Substitutions in a nanobody designed against ribosome-binding factor A

The target was ribosome-binding factor A from Cytophagales: MTQSKRQIKFGKQIQKDLSEIFQKDPRHFFGNSLVTVTGVEMSPDLSFAKTYLSVFPIKDAEEVFYRLDDRKSEVRKLLGNKIGKQVRIIPELAFFHDDTEERASHMDRLIDSLDIPPAEENDEDE

The starting nanobody, numbered sequentially like the target, was: QVQLQESGGGLVQAGGSLRLSCAASGSLRYIQMMGWYRQAPGKQREFVAISINDAPKYAGSVKGRFTISRDNAKNTVYLQMNSLEPEDTAVYYCNVEDWRGEYWGQGTQVTVSA

Predicted starting complex, target first:
């Protein structure tokens, strides 16, 4: 999933703009959960954006995503008001859970599996 | 958890048509992304078509010949494939993404004979 420079730049802009939209009324969008936009991946033609969110506490994720689904048109409208003069098309938005905390536990599982030499290193968080 | 049931593949002569279906079931209200990828022998899996919410998007090689559609009440996505060519021969995979993650069907073979 290698993205072009244009995809990366626009994805970072969308991430910033969505974060600002959500920060103006976080209870409306997320209820009492703490939610962060952790990344945005753009399609090659910039017509849709996969938006990744982390949710705390993680047990509330389903409620957060259902709340966002009910408000998805509102979010896209707010994004359009913010960037509509800068772009030819406002991207479709889709929201996905970023389970980075599960990836931290993944390092513990890697230790338990023990079979892989360190060819690349990873392991780290994104 | 999402479960996918694909149907509609088969053998067809060049110029013909097929319609693929993929029904998603599970505890879901609305699935944001539903679509199709394909993999020909010896090649990497490639994007064919996707419905994002209800907005369709197509690979250039199928635009104008294939039409994706969905029935949201049944969480079912369709791919109408017209003017099929031998180069369309592949295993076609249904792909669904909801907020939890990504799910794949088992694949259905489409074979287009010259």
């Amino acid at each position: 999933m290698t993205q072009s420079k244009r995809q990366i730049k626009f994805g970072k802009q969308i991430q910033k703009d969505l974060s600002e939209i959500f920060q103006k009324d976080p209870r409306h969008f997320f209820g009492n959960s703490l939610v962060t936009v952790t990344g945005v991946e753009m399609s090659p033609d910039l017509s849709f954006a996969k938006t990744y969110l982390s949710v705390f506490p993680i047990k509330d994720a389903e409620e957060v995503f259902y709340r966002l689904d009910d408000r998805k048109s509102e979010v896209r409208k707010l994004l359009g008001n913010k960037i509509g003069k800068q772009v030819r098309i406002i991207p479709e938005l889709a929201f996905f859970h970023d389970d980075t905390e599960e990836r931290a536990s993944h390092m513990d599982r890697l230790i338990d599996s023990l079979d892989i030499p360190p060819a690349e290193e990873n392991d780290e968080d994104e | 958890q999402v479960q996918l049931q694909e149907s509609g593949g088969g053998l067809v002569q060049a110029g013909g048509s097929l319609r693929l279906s993929c029904a998603a079931s599970g505890s879901l209200r609305y699935i944001q992304m539903m679509g199709w990828y394909r993999q020909a022998p010896g090649k990497q899996r490639e994007f064919v078509a996707i419905s994002i919410n209800d907005a369709p998007k197509y690979a250039g090689s199928v635009k104008g010949r294939f039409t994706i559609s969905r029935d949201n009440a049944k969480n079912t996505v369709y791919l109408q494939m017209n003017s099929l060519e031998p180069e369309d021969t592949a295993v076609y995979y249904c792909n669904v993404e909801d907020w939890r993650g990504e799910y794949w069907g088992q694949g259905t073979q489409v074979t287009v004979s010259a």

All structures, and all verdicts on whether a substitution strengthened, weakened or preserved binding, came from computation rather than measurement.

The first trial combined I31V and M34A in the binder's CDR1 with N53G in CDR2. Ile31 and Met34 had no lasting target contact, whereas Asn53 lay against the target's Lys72 and hydrogen-bonded to it and to the Leu93 backbone. The variant was predicted to bind more tightly and became the parent sequence. None of the new residues engaged the target steadily, and binder Arg29 left target Tyr66, but binder Gln32 gained a hydrogen bond to Asp69 and contact with Phe96. Smaller side chains may have let the loops settle better, though no single substitution could be credited.

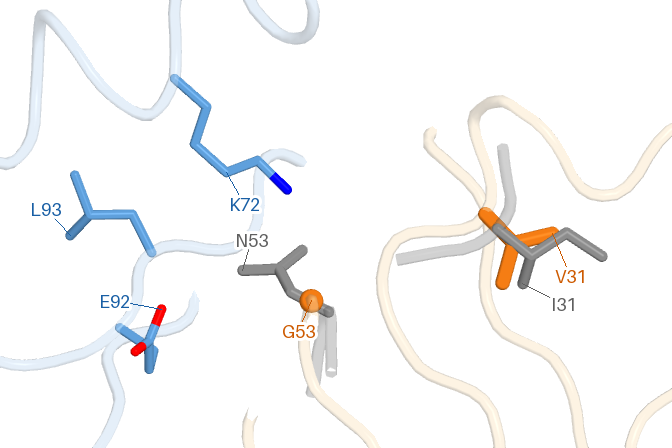
N53G and I31V near Lys72, Glu92 and Leu93, with old side chains gray, new ones orange and target residues blue. Each close-up shows one of several predicted models, with close polar atoms joined by dashes; the description keeps to bonds found in a majority of the models.

Trial 2 made D98A in CDR3, where Asp98 only grazed the target's Phe96. The result was a predicted loss. Alanine grazed the same ring, so the contacts did not explain the difference.

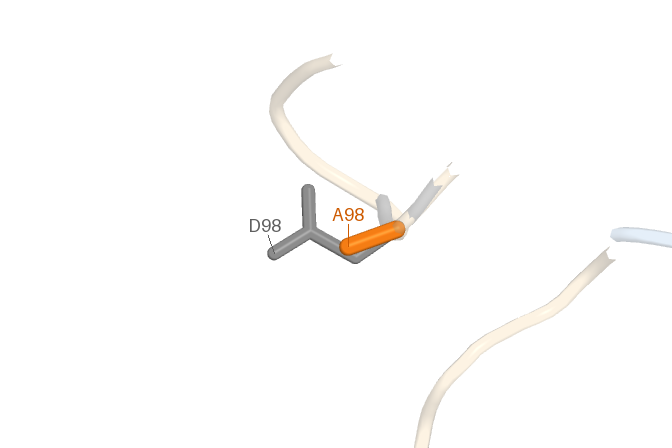
D98A, with no target residue near enough to draw.

Trial 3 paired Q32Y with K57Y. Binder Gln32 had hydrogen-bonded to the target's Asp69, Lys72 and Phe95 backbone while resting on Ala94, Phe95 and Phe96; Lys57 in CDR2 had formed a salt bridge with target Asp45. The pair was predicted to be strongly deleterious, and no reliable binding arrangement emerged. A bulky ring probably fitted poorly among the glutamine's partners, although removing the lysine's charge may also have mattered.

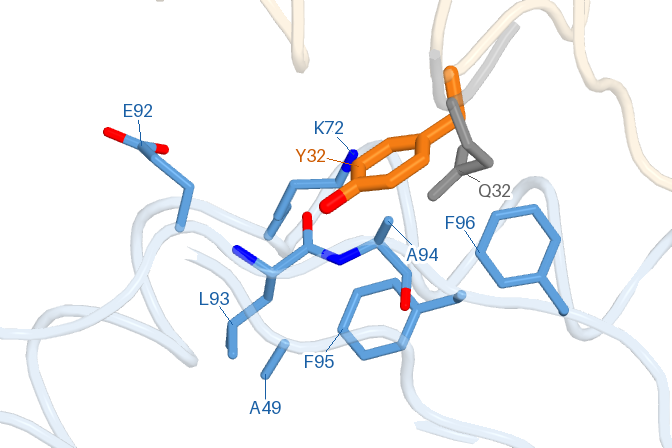
Q32Y laid onto the earlier pose, near target Lys72, Ala94, Phe95 and Phe96.

In trial 4, Q32E altered the same hydrogen-bonding glutamine, and R100K replaced a CDR3 arginine that just reached target Glu62. This variant was predicted to bind much more weakly. Glu32 kept the strand contacts and formed a salt bridge with Lys72, but also sat close to the negative Asp69. Binder Lys100 had no stable contact, and Arg29 returned to target Tyr66. Repulsion from Asp69 was a plausible cause, since a neutral amide can bond to both an acid and a base, but Q32E was not tested alone.

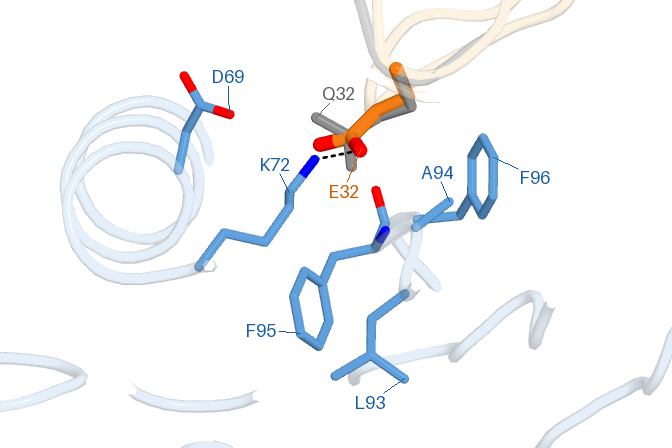
Q32E with target Asp69, Lys72 and Leu93 through Phe96.

Trial 5 introduced Y30T, M33P and I52L. Binder Tyr30 had leaned on the target's helical Tyr66 and Asp69 and hydrogen-bonded to Asp70. On the target's strands, binder Met33 had covered Phe48, Lys50, Ala94 and Phe96, and binder Ile52 had touched Phe48. A large predicted loss followed, and the nanobody could not be placed with confidence. Losing the aromatic ring or constraining CDR1 with proline could have been responsible, but the three effects were inseparable.

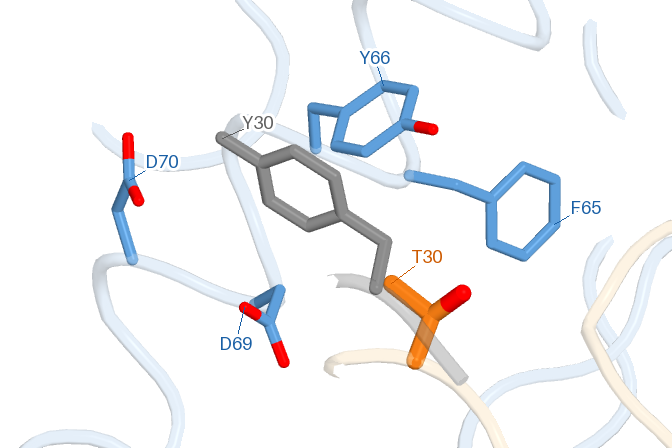
Y30T beside target Phe65, Tyr66, Asp69 and Asp70.

Trial 6 tested Q32M alone, replacing the glutamine that linked the target's Asp69 and Lys72 to its Phe95 backbone. The substitution was predicted to be highly deleterious, leaving no trustworthy model of the complex. Methionine is similar in size to glutamine but lacks its amide, which suggested that this site needed hydrogen bonds as well as filling.

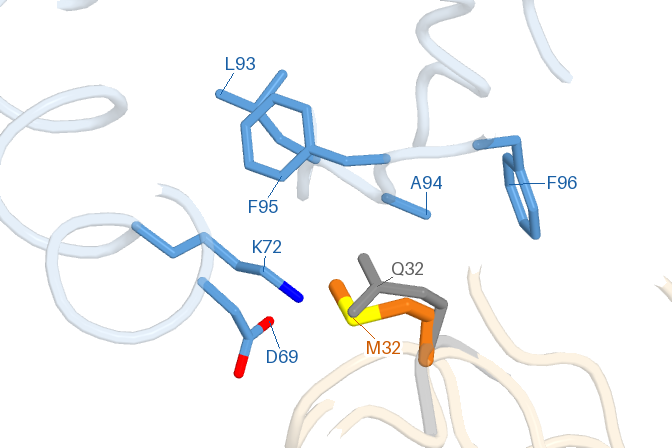
Q32M laid onto the earlier pose, near target Asp69, Lys72 and Phe95.

Trial 7 combined I50T, I52N and D98G. In the binder, Ile50 had no persistent target contact, Ile52 rested on target Phe48, and Asp98 brushed target Phe96. Binding was predicted to be far weaker, and the binder's position became uncertain. Polar side chains may have suited the surroundings of Phe48 poorly, and glycine may have loosened CDR3.

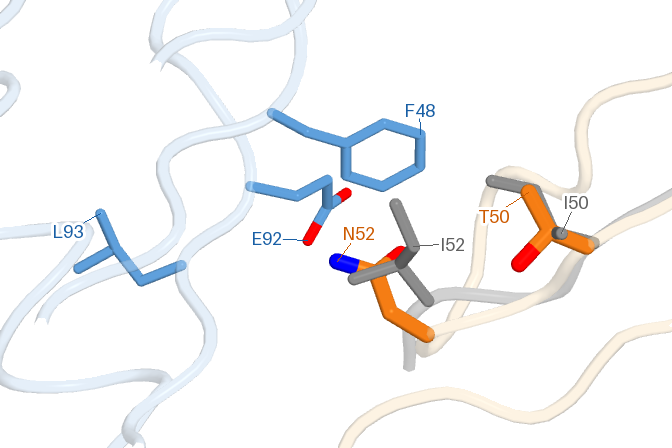
I52N and I50T near target Phe48, Glu92 and Leu93.

Trial 8, Y30F, removed the hydroxyl from the tyrosine that lay on target Tyr66 and Asp69 and hydrogen-bonded to Asp70. The predicted loss was large. Phe30 retained the packing but not the bond, and binder Gln32 lost its hydrogen bond to Asp69 and its packing against Phe95. In this parent sequence, the hydroxyl may have helped hold CDR1 in position.

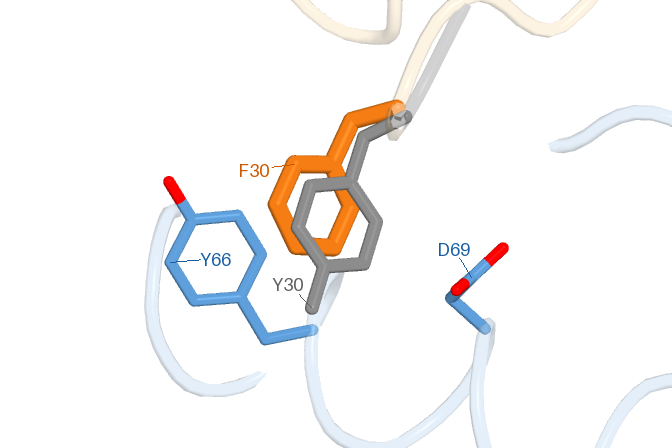
Y30F near target Tyr66 and Asp69, with the old binder laid onto the new pose.

Trial 9 made M33I and I50L. Met33 had spanned the target's Phe48, Lys50, Ala94 and Phe96, while Ile50 had no regular partner on the target. The pair was predicted to be beneficial and was carried forward. Ile33 kept the methionine's contacts except Phe48, which Leu50 now touched. The two hydrophobic side chains apparently shared this largely nonpolar strand surface to better effect, though their separate contributions were unresolved.

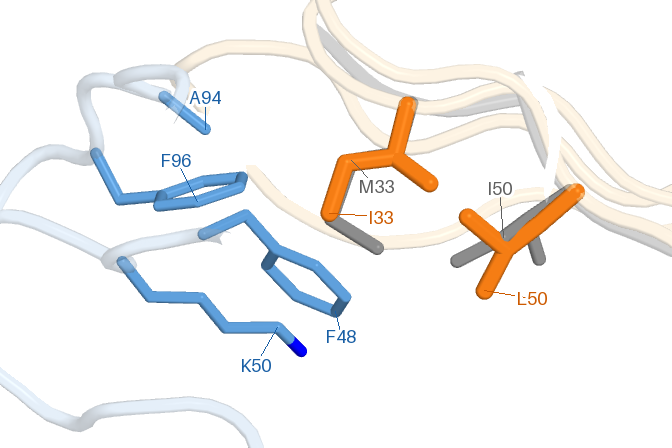
M33I and I50L with target Phe48, Lys50, Ala94 and Phe96.

Trial 10 made I52D, at an isoleucine that by now contacted the target's Phe48, Glu92 and Ala94. The variant was predicted to bind far more weakly. Asp52 held only Phe48, and binder Ile33 exchanged its Ala94 contact for one with Phe48. A carboxylate was probably costly beside a hydrophobic patch, where it would shed water, and near the negative Glu92.

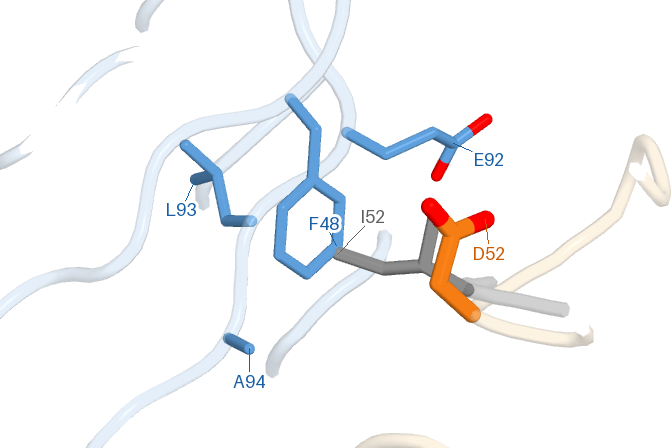
I52D beside target Phe48, Glu92, Leu93 and Ala94.

Trial 11 returned to Asp98 and its glancing contact with target Phe96, this time with D98Y. It brought a predicted gain, and Tyr98 joined the parent sequence. Tyrosine also scarcely reached Phe96, so the contacts offered no explanation. Removing the charge was unlikely to be the whole story, because alanine had done that with a predicted loss.

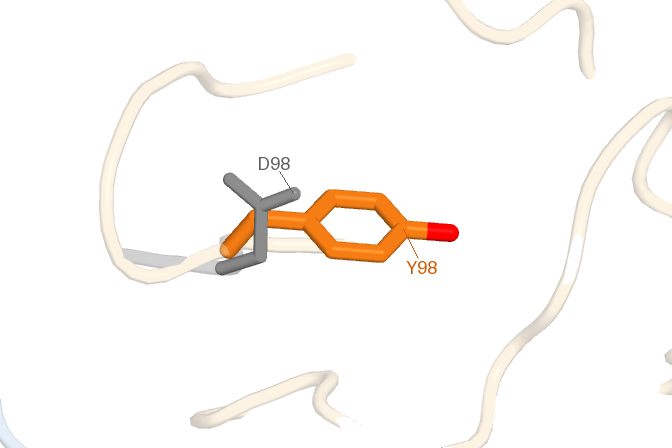
D98Y, with no target residue close enough to be shown.

Trial 12 combined Y30Q and I33P. Binder Tyr30 lay against target Tyr66 and Asp69, now without the Asp70 hydrogen bond, and binder Ile33 covered Lys50, Ala94 and Phe96. The combination was predicted to be severely deleterious, with no dependable bound structure. As in trial 5, proline at position 33 arrived together with loss of the ring at position 30, so either could have been the cause.

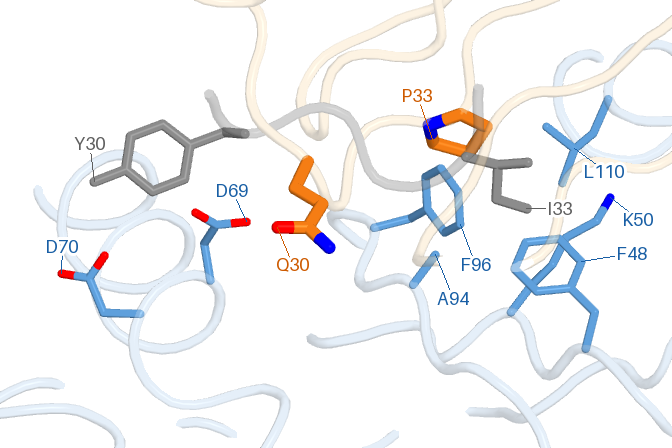
I33P and Y30Q with target residues including Lys50, Asp69, Ala94 and Phe96.

Trial 13 changed CDR2 through I52M, D54Y and K57R. Ile52 had contacted target Phe48, Glu92 and Ala94, binder Asp54 had skimmed Glu92, and binder Lys57 at this stage rested on Phe48. Much weaker binding was predicted. Arg57 made a salt bridge with target Asp45, and Tyr54 brushed Ser73 and Glu92, but Met52 kept only Phe48. The binder's Ile33 and Ala55 also lost Ala94 and Glu92, respectively. The salt bridge seemingly could not offset the looser fit on the strands.

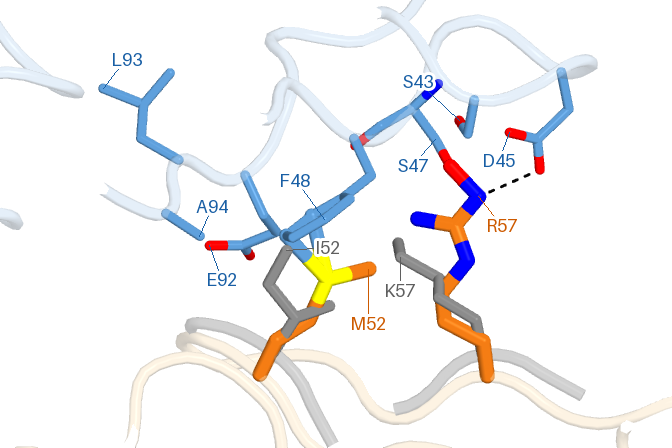
K57R and I52M near target Asp45, Phe48, Glu92 and Ala94.

Trial 14 paired Y30F with G53A. Tyr30 had rested on the target's Tyr66 and Asp69, and Gly53 had marginal contact with its Glu92. The outcome was a predicted loss, although both new residues kept those contacts. It was milder than in trial 8, perhaps because this parent sequence had no Asp70 bond to lose, but G53A complicated the comparison.

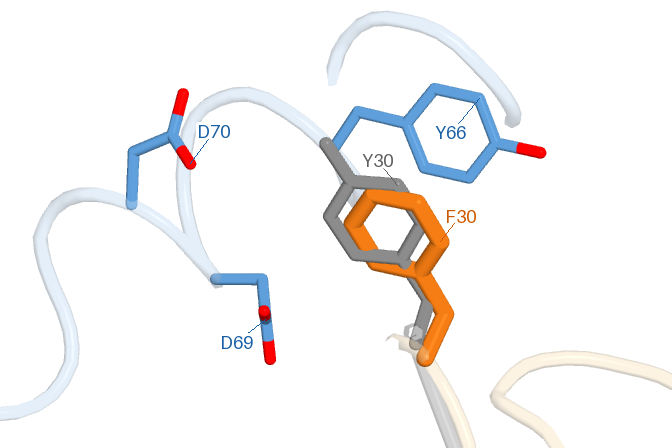
Y30F beside target Tyr66, Asp69 and Asp70.

In trial 15, Y30V put a small branched side chain in place of the ring lying on target Tyr66 and Asp69. The variant was predicted to bind more weakly. Val30 still touched both residues, and binder Arg29 gained contact with Tyr66. Valine presumably covered the helix less fully than tyrosine, and it offered no polar group to the acidic surface.

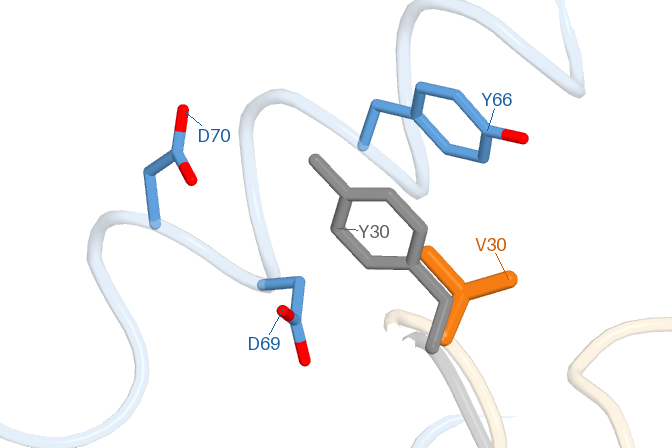
Y30V with target Tyr66, Asp69 and Asp70.

Trial 16 made W99R in CDR3. Trp99 had nestled against the target's Ala61, Glu62, Phe65 and His97, with a backbone-to-backbone hydrogen bond to His97. This substitution was predicted to be strongly deleterious. Arg99 kept the backbone bond, touched Glu62 and Phe65, and added a salt bridge with Glu62, but no longer packed against Ala61 or His97. Binder Lys57 also left Phe48. The broad indole ring probably filled this site in a way that a flexible, charged chain could not.

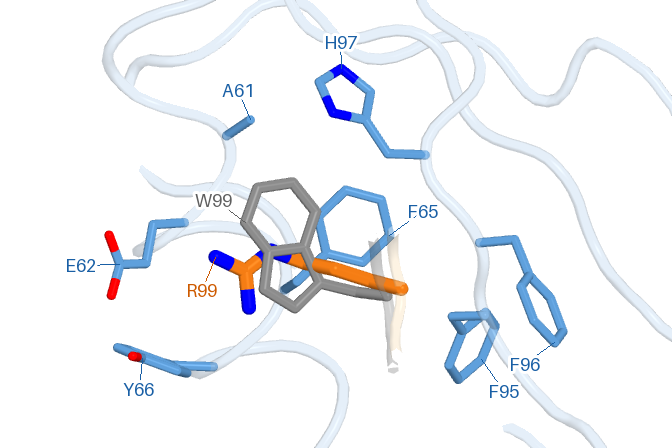
W99R among target residues including Ala61, Glu62, Phe65 and His97.

Trial 17, L50I, restored the original residue where leucine lay against target Phe48. It was predicted to be neutral, and the parent sequence kept Leu50. Ile50 also reached Phe48, while binder Ile52 lost Ala94 and binder Lys57 traded Phe48 for a hydrogen bond to Ser47. Either isomer seemed to serve, hinting that M33I had mattered more in trial 9.

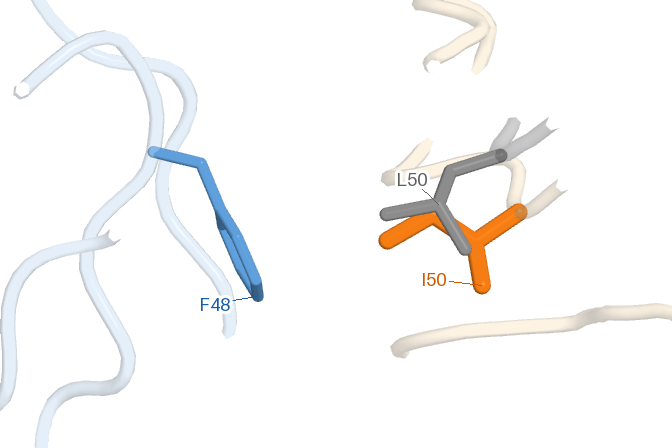
L50I beside target Phe48.

The best design came from trial 11 and carried I31V, M33I, M34A, I50L, N53G and D98Y. It had a confidently modelled interface and was predicted to bind far more tightly than the start. Its sequence was: QVQLQESGGGLVQAGGSLRLSCAASGSLRYVQIAGWYRQAPGKQREFVALSIGDAPKYAGSVKGRFTISRDNAKNTVYLQMNSLEPEDTAVYYCNVEYWRGEYWGQGTQVTVSA

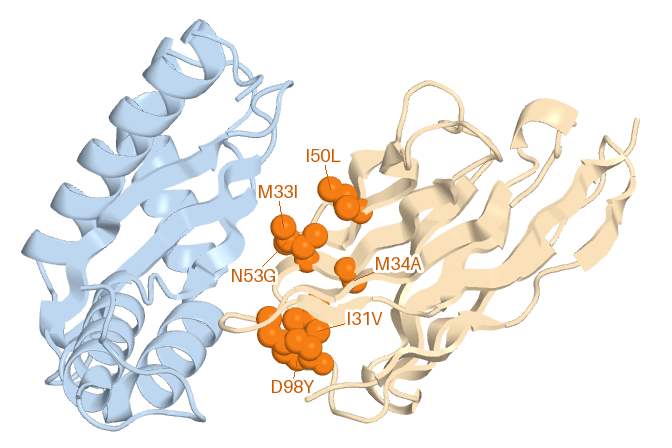
The final complex, with the target pale blue, the binder pale orange and side chains that differ from the start as orange spheres.

Overall, the predictions favored a binder that covered the target's strands with hydrophobic side chains and gripped the neighboring helix with CDR1 and CDR3. Binder position 32 called for glutamine, whose neutral amide linked Asp69, Lys72 and the Phe95 backbone. Position 30 did best with tyrosine against Tyr66 and Asp69, and position 99 with tryptophan against Ala61, Glu62, Phe65 and His97. The target patch of Phe48, Ala94 and Phe96 suited isoleucine at binder positions 33 and 52 and leucine or isoleucine at 50. Tyrosine was preferred at 98 for unclear reasons, and binder Glu97 formed a salt bridge with target Lys50, although it was never varied.

The predictions argued against replacing the amide at 32, putting an acid at 52, or giving up Tyr30 or Trp99. Proline at 33 was suspect, though tried only in combinations. New salt bridges did not rescue variants that also lost close packing or brought like charges together.